# Side-chain changes in a minibinder against PTS sugar transporter subunit IIB

The target was the bacterial PTS sugar transporter subunit IIB.

Target sequence: MIQKIRIDDRLLHGQVAYSWKSALNYEAIVIASDDAASDPIRKQALKLAKPDGVKLAIRSIEDAITLLNNEKLKGLKVFVVTASPHDALKLYQGIDETPVCTLGGVQMKEGRKAFALAVYFTAEELGAMDNLITLGISVEVKQVPDDKGKDFSDLRQKYLTL

Starting binder: GEYEEEENGDERPEDSTKDGGLTEDIVNWLLGAKKIIEDEHEELVKKGKTIEDFEIYLERNKEDGSYTLELIIKYYEPNDPEEKTKTIILTHN

Folding the sequences together gives this model.
Amino acid sequence: MIQKIRIDDRLLHGQVAYSWKSALNYEAIVIASDDAASDPIRKQALKLAKPDGVKLAIRSIEDAITLLNNEKLKGLKVFVVTASPHDALKLYQGIDETPVCTLGGVQMKEGRKAFALAVYFTAEELGAMDNLITLGISVEVKQVPDDKGKDFSDLRQKYLTL
Amino acid sequence: GEYEEEENGDERPEDSTKDGGLTEDIVNWLLGAKKIIEDEHEELVKKGKTIEDFEIYLERNKEDGSYTLELIIKYYEPNDPEEKTKTIILTHN
Repeated sequence: MIQKIRIDDRLLHGQVAYSWKSALNYEAIVIASDDAASDPIRKQALKLAKPDGVKLAIRSIEDAITLLNNEKLKGLKVFVVTASPHDALKLYQGIDETPVCTLGGVQMKEGRKAFALAVYFTAEELGAMDNLITLGISVEVKQVPDDKGKDFSDLRQKYLTL
Repeated sequence: GEYEEEENGDERPEDSTKDGGLTEDIVNWLLGAKKIIEDEHEELVKKGKTIEDFEIYLERNKEDGSYTLELIIKYYEPNDPEEKTKTIILTHN
């Protein structure tokens, strides 16, 4: 079963490999990203970061949906990581589970504005997050498992009034 | 060769781009780089540092075909709240 879907544009890094591994005790990671799946260099970098004893799959969004709906994965504790709000929205629209979404990191880039600590969005990306809420997905804003986290809807309301 | 090795240790559906088109030479270099990454992590822990995060980037230079691996380690010194960064760069020509 999917334990959480994390939005993190660094995909697999030390916090995912160690901190979230400790907290979720996940048995498999699925990295869902068209860019990562089609980039052999990026794939090898991600494989270097994999924790020992964990299964890793790096897939396009469409292939990740097919994989996550497969009964073989239903018996495993699965942690899903994707790079963007748009990719997360596509995943949730295709999978047959509704795990909590963890908004972990979206780095500063041209066209993005600050939303929360380590989270920057364009208007379009923020709209994709609003669509997740409309789908009934619970979204927490949380860097590491030990953080209390914040409800996305609470931060969204504050952002609108700034 | 004649018999499968530990390839069965990772039972997920196989990616059609296994190794991603990288040569055996580059794959062997990456295995060596993994050892260096592990040793650097262990050295920081041995010196009493707290590892907060690490990031790994691998790039190919289109002009000369070289590979650059960048390991970024974020850590804390004992009793110092300032986050420190150690960067290790490995190059294969």

All structures and binding outcomes here were predicted by a model, not measured.

## Y67→W

Binder Y67, on strand 4, rested against target I41. With tryptophan there, the variant was predicted to perform like the baseline (the best design so far, here the starting binder). The larger ring still met I41, suggesting either aromatic could serve. Y67 stayed.

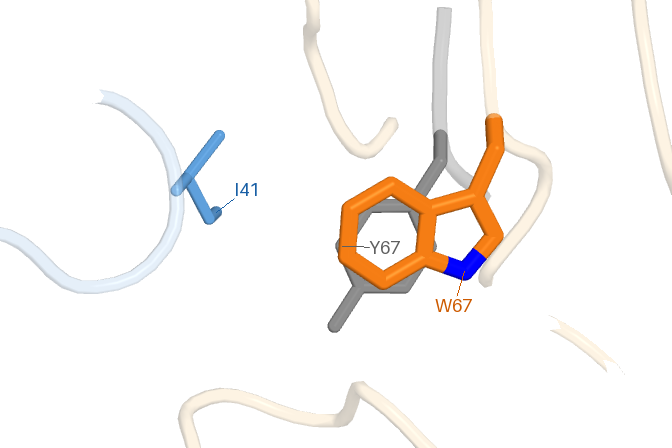
Y67→W beside target I41, with the old side chain gray, the new one orange and target residues blue. The close-ups each come from a single predicted structure, whose polar contacts are dashed; the discussion ignores those that don't recur across predictions.

## E6→D

Binder E6, on strand 1, had no lasting contact with the target. The aspartate form was predicted to grip more tightly and became the baseline. The binder shifted position, but D6 found no stable partner either, leaving the gain unexplained.

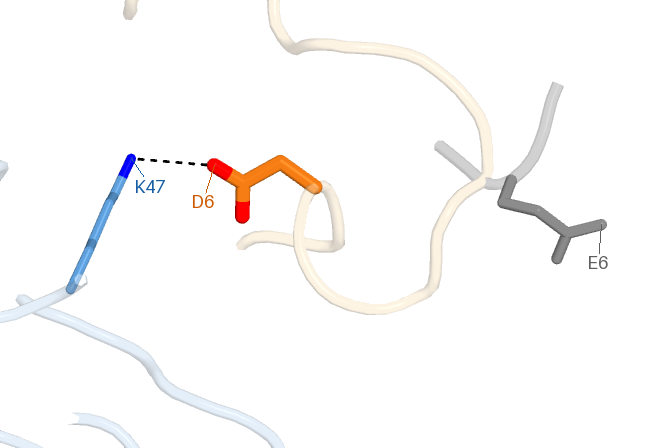
E6→D with target K47, the old binder overlaid on the new pose.

## E7→F and E55→K

The binder's loop residue E7 lay against target L56, while E55, on strand 3, formed a salt bridge with target R10. Given phenylalanine and lysine respectively, the model expected greatly diminished binding. It could not place the binder reliably. Lysine may have repelled R10, but the two effects were not separated.

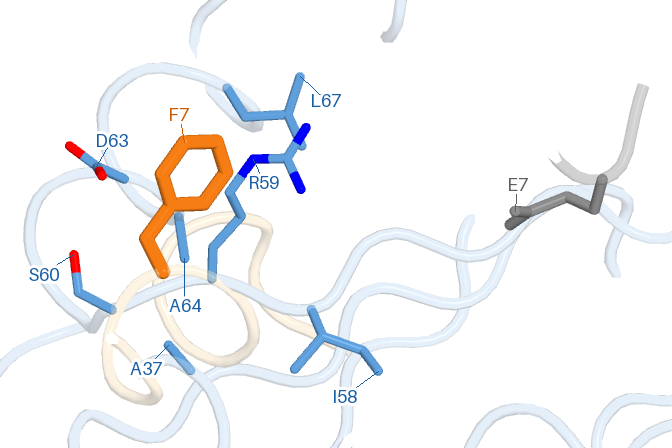
E7→F overlaid on the earlier pose, with target residues including I58, R59 and L67.

## E7→L and L30→Y

Binder E7 touched target L56, and L30, on helix 1, touched target Q44 and L48. The predicted effect of leucine at 7 and tyrosine at 30 was to reduce binding sharply. No dependable arrangement emerged. Tyrosine may have crowded the helix contact, though losing E7 could also have mattered.

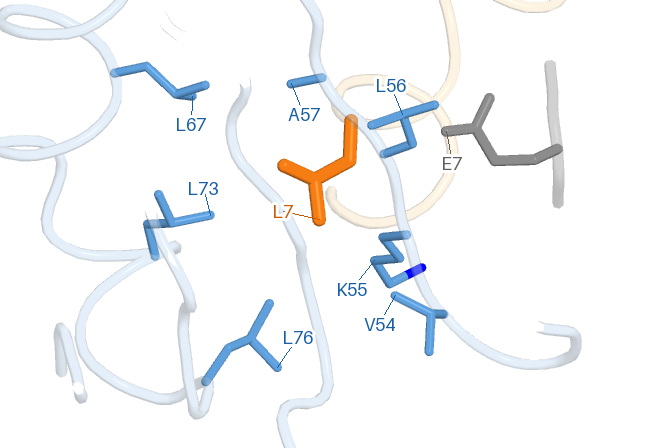
E7→L overlaid on the earlier pose, with target residues including K55, L56 and L67.

## H41→F and F54→Y

Binder H41, on helix 1, grazed target Y18. F54, on strand 3, nestled among target H13, G14, A17, Y18 and A49. With both changes, the binder was predicted to match the baseline, which stood. Y54 kept those contacts and added a hydrogen bond to A49's backbone, perhaps only repaying the cost of taking its hydroxyl out of water. F41 still just brushed Y18.

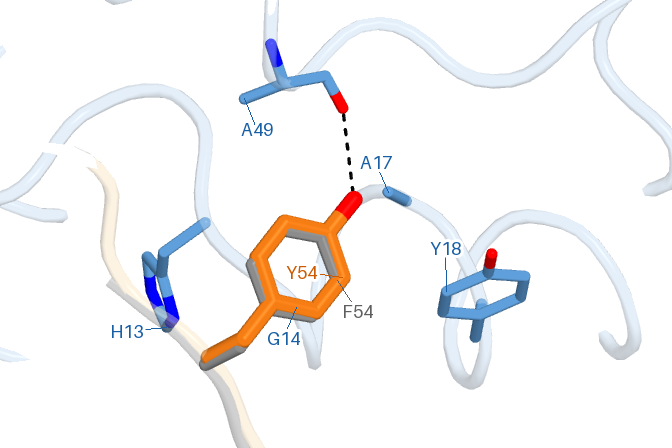
F54→Y among target H13, G14, A17, Y18 and A49.

## E7→Q and D19→T

In the binder's loops, E7 met target L56 and D19 skimmed target P40. The form with glutamine and threonine was modelled to hold less tightly. The binder moved, leaving Q7 faintly touching target K55, and T19 faintly touching P40 and Q44. Every variant replacing E7 had lost ground, hinting that its charge helped, but each carried a second change.

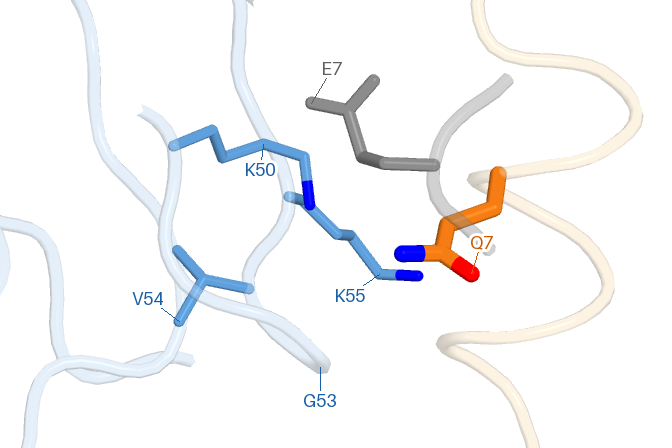
E7→Q with target K50, G53, V54 and K55, the old binder overlaid on the new pose.

## E4→L

Binder E4, on strand 1, only just reached target R59. Given leucine, the model expected essentially unaltered binding, so E4 stayed. In a shifted pose, L4 settled against target A28, K55, L56, A57 and L73 and made a backbone hydrogen bond with L56. Why these additions brought no benefit was unclear.

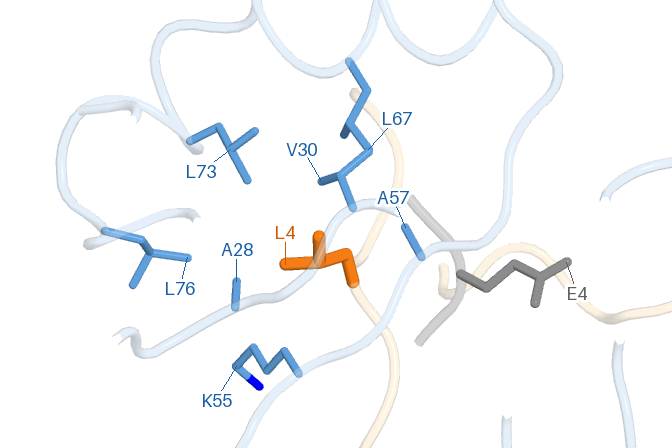
E4→L with target residues including A28, K55, A57 and L73, the old binder overlaid on the new pose.

## H41→L

Binder H41 lightly touched target Y18 from helix 1. The computed effect of leucine was to improve binding, and it joined the baseline. L41 also only grazed Y18, but the pose shifted, binder I37 met target L48, and binder K74 no longer sat near the similarly charged target R10. The benefit may therefore have been indirect.

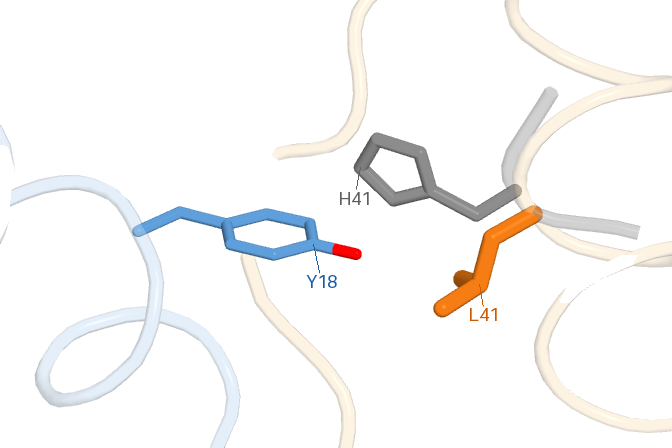
H41→L beside target Y18.

## D53→H

Binder D53, on strand 3, formed a salt bridge with target R10 and hydrogen bonds with H13 and the backbone of G14 and Q15. With histidine, the binder was predicted to fall far below the baseline. The model found no trustworthy placement, probably because a bulky, mostly neutral ring could not replace a compact carboxylate in that network.

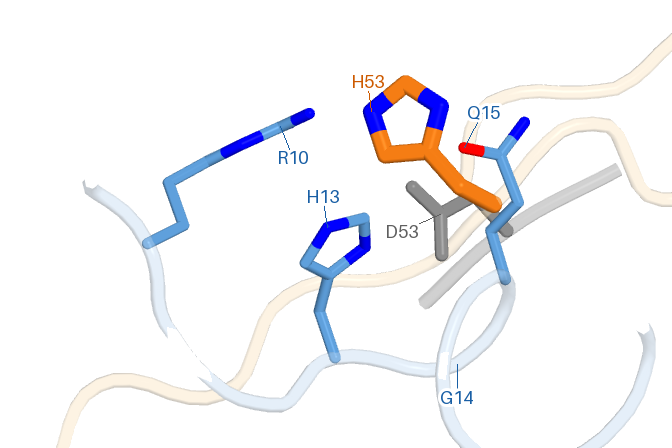
D53→H with target R10, H13, G14 and Q15.

## E11→S and D19→H

Binder E11, on strand 2, had no regular partner, and loop residue D19 brushed target P40 and Q44. The form with serine and histidine was predicted to grip about as tightly and was not kept. The pose shifted, but neither new residue engaged the target consistently, suggesting little was at stake.

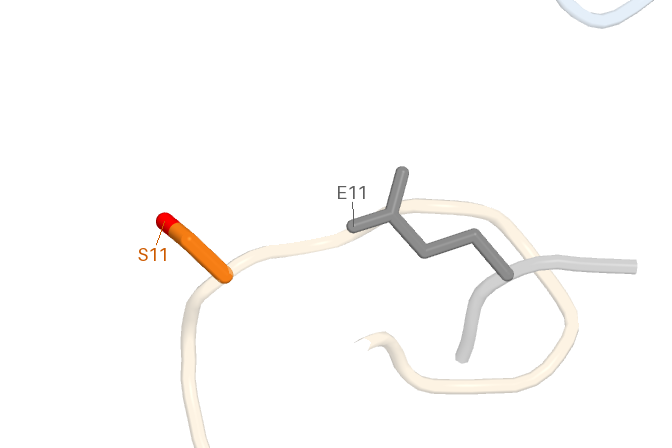
E11→S, the old binder overlaid on the new pose, with no target residue near enough to draw.

## D15→F and D19→E

Of these binder loop residues, D15 made no sustained target contact and D19 skimmed target P40 and Q44. Given phenylalanine and glutamate, the model expected improved binding, and both were carried forward.

The binder repositioned, with F15 lying against target Q44, K47 and L48. E19 hydrogen-bonded to Q44 and formed a salt bridge with K47. An aromatic ring covering this helix and an acid with longer reach could both have helped; neither was tested alone.

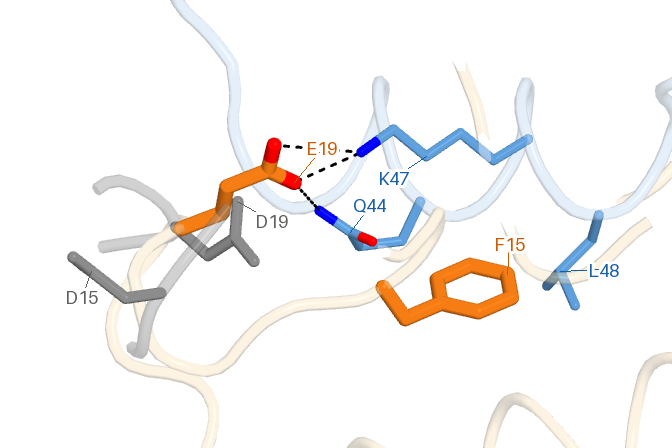
D15→F and D19→E with target Q44, K47 and L48, the old binder overlaid on the new pose.

## E5→I

Binder E5, on strand 1, lay along target K55 in a salt bridge. Isoleucine did essentially nothing to predicted binding, so the baseline stood. I5 touched target K55 and L67, and its backbone hydrogen-bonded with L56 and R59. These gains may simply have offset the lost charge pair.

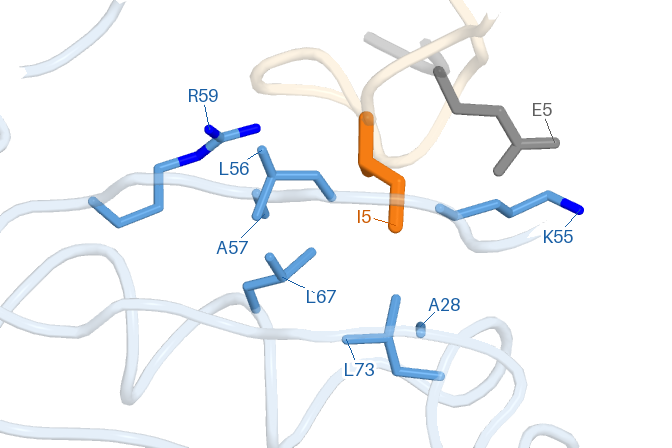
E5→I with target residues including K55, L56, R59 and L67.

## E38→I and R60→K

Binder E38, on helix 1, sat near another acid, target D52. R60, on strand 3, leaned on target I41. With isoleucine and lysine, the binder was predicted to perform like the baseline, and neither was kept. K60 preserved the I41 contact, while I38 scarcely reached D52. Removing the repulsion was apparently not enough in this pairing.

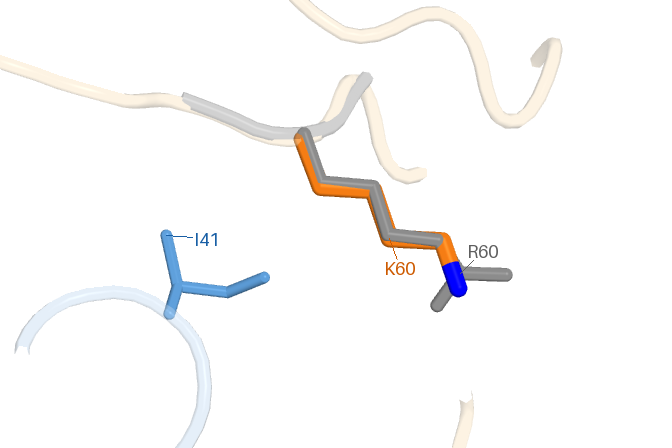
R60→K beside target I41.

## L30→Q

Binder L30 rested on target Q44 from helix 1. The glutamine form was predicted to grip far less tightly. Q30 still met Q44, but the binder shifted, its E5 losing packing against target K55 and its E14 losing a backbone hydrogen bond to target K47. A polar amide may have seated the helix less well than leucine.

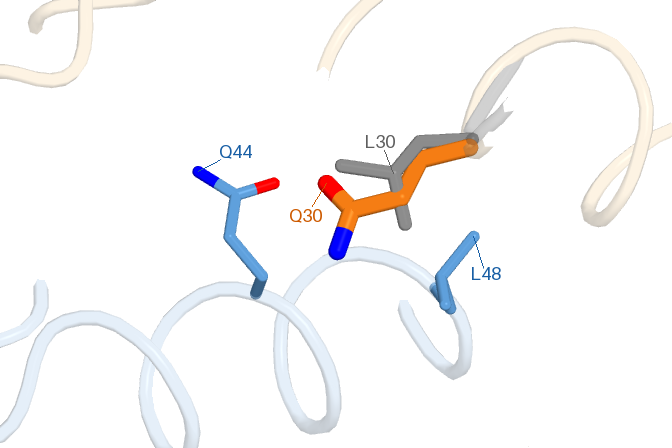
L30→Q with target Q44 and L48.

## G20→N and D53→S

Binder loop residue G20 grazed target P40, while D53 tied together target R10, H13, G14 and Q15. Given asparagine and serine, the model expected much weaker binding. It settled on no reliable pose. Losing the carboxylate was the likely cause, as with D53→H, although replacing a flexible glycine could have contributed.

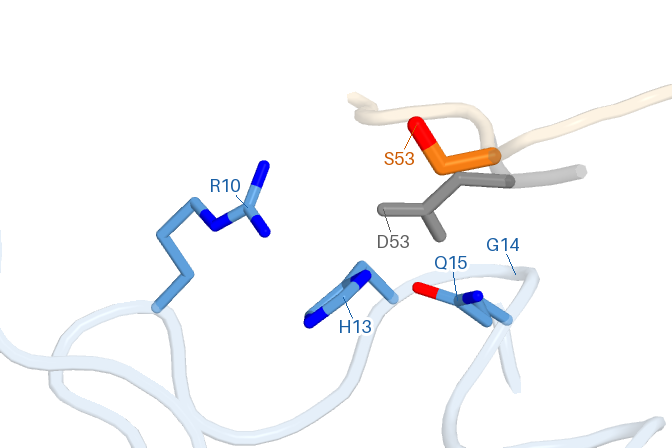
D53→S with target R10, H13, G14 and Q15.

## L30→K

Binder L30 presented a nonpolar surface to target Q44. The modelled effect of lysine was a large reduction in binding. K30 hydrogen-bonded to Q44, but the pose moved and binder F15 lost its hold on target Q44 and K47. Together with L30→Q, this suggested that hydrophobic packing here supported neighboring contacts.

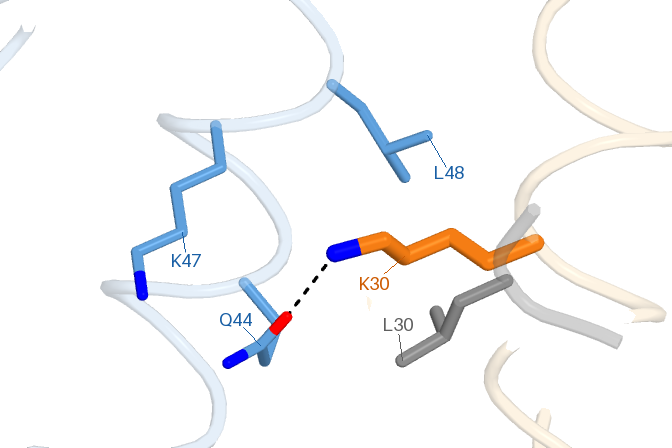
L30→K with target Q44, K47 and L48.

## E52→S and D53→E

On binder strand 3, E52 brushed target Q15 and V144, beside D53's network with target R10, H13, G14 and Q15. With serine and glutamate, the binder was predicted to underperform the baseline by a wide margin. E53 kept the network and S52 still grazed Q15, but the binder shifted and lost contacts with target K47 and K55. The longer acid may have displaced it, though E52→S could share responsibility.

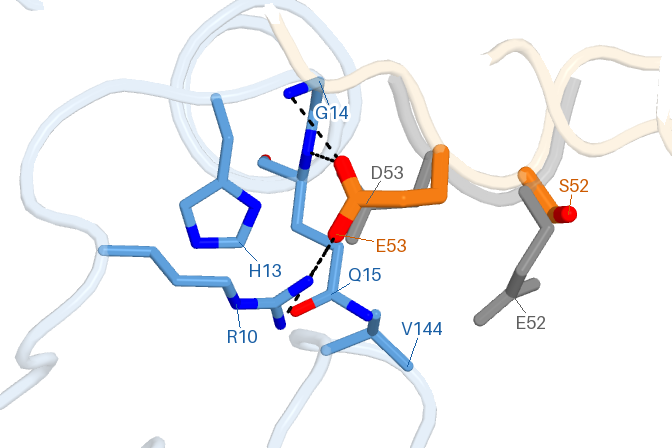
D53→E and E52→S with target R10, H13, G14, Q15 and V144.

## E5→I and E38→K

Binder E5 formed a salt bridge with target K55, and E38 faced the like charge of target D52. The form with isoleucine and lysine was predicted to grip more tightly and became the baseline.

I5 repeated its earlier contacts, and K38 formed a salt bridge with D52. Since E5→I alone had made little difference, turning repulsion into attraction at 38 probably supplied the gain, possibly with help from I5.

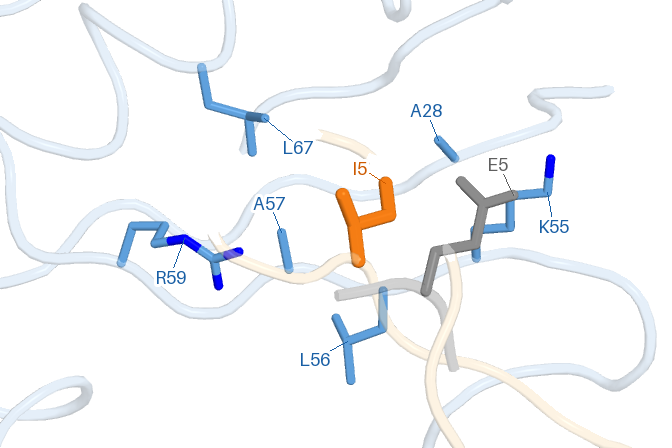
E5→I with target A28, K55, L56, A57, R59 and L67.

## What this target wants from a binder

That last variant was the best overall, with predicted binding far better than the start's. It carried E5→I, E6→D, D15→F, D19→E, E38→K and H41→L.

Final binder: GEYEIDENGDERPEFSTKEGGLTEDIVNWLLGAKKIIKDELEELVKKGKTIEDFEIYLERNKEDGSYTLELIIKYYEPNDPEEKTKTIILTHN

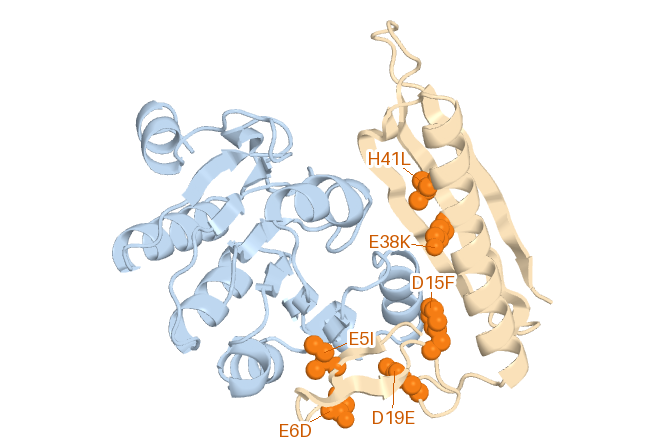
The final complex, with the target pale blue, the binder pale orange and side chains that differ from the start as orange spheres.

The predictions favored a short acid at binder position 53, facing target R10 and H13 to Q15. Beside it, an aromatic at 54 covered target A17, Y18 and A49, and an acid at 55 paired with R10.

Along the target helix from I41 to A49, they favored hydrophobic side chains, most clearly leucine at binder position 30, accompanied by F15, I37, I56 and L58. Leucine at binder position 41, near target Y18, also helped, as did aspartate at 6 for unclear reasons.

Around this core, the favored design matched charges, placing binder E19 by target K43 and K47 and binder K38 by target D52, while strand 1 made backbone hydrogen bonds with target L56.

The predictions argued against polar residues at binder position 30 and against replacing D53, even with glutamate. Replacing E7, reversing the charge at 55 and putting tyrosine at 30 also looked risky, though these were only tested in pairs. Extra contacts alone, as with E4→L, did not ensure better predicted binding.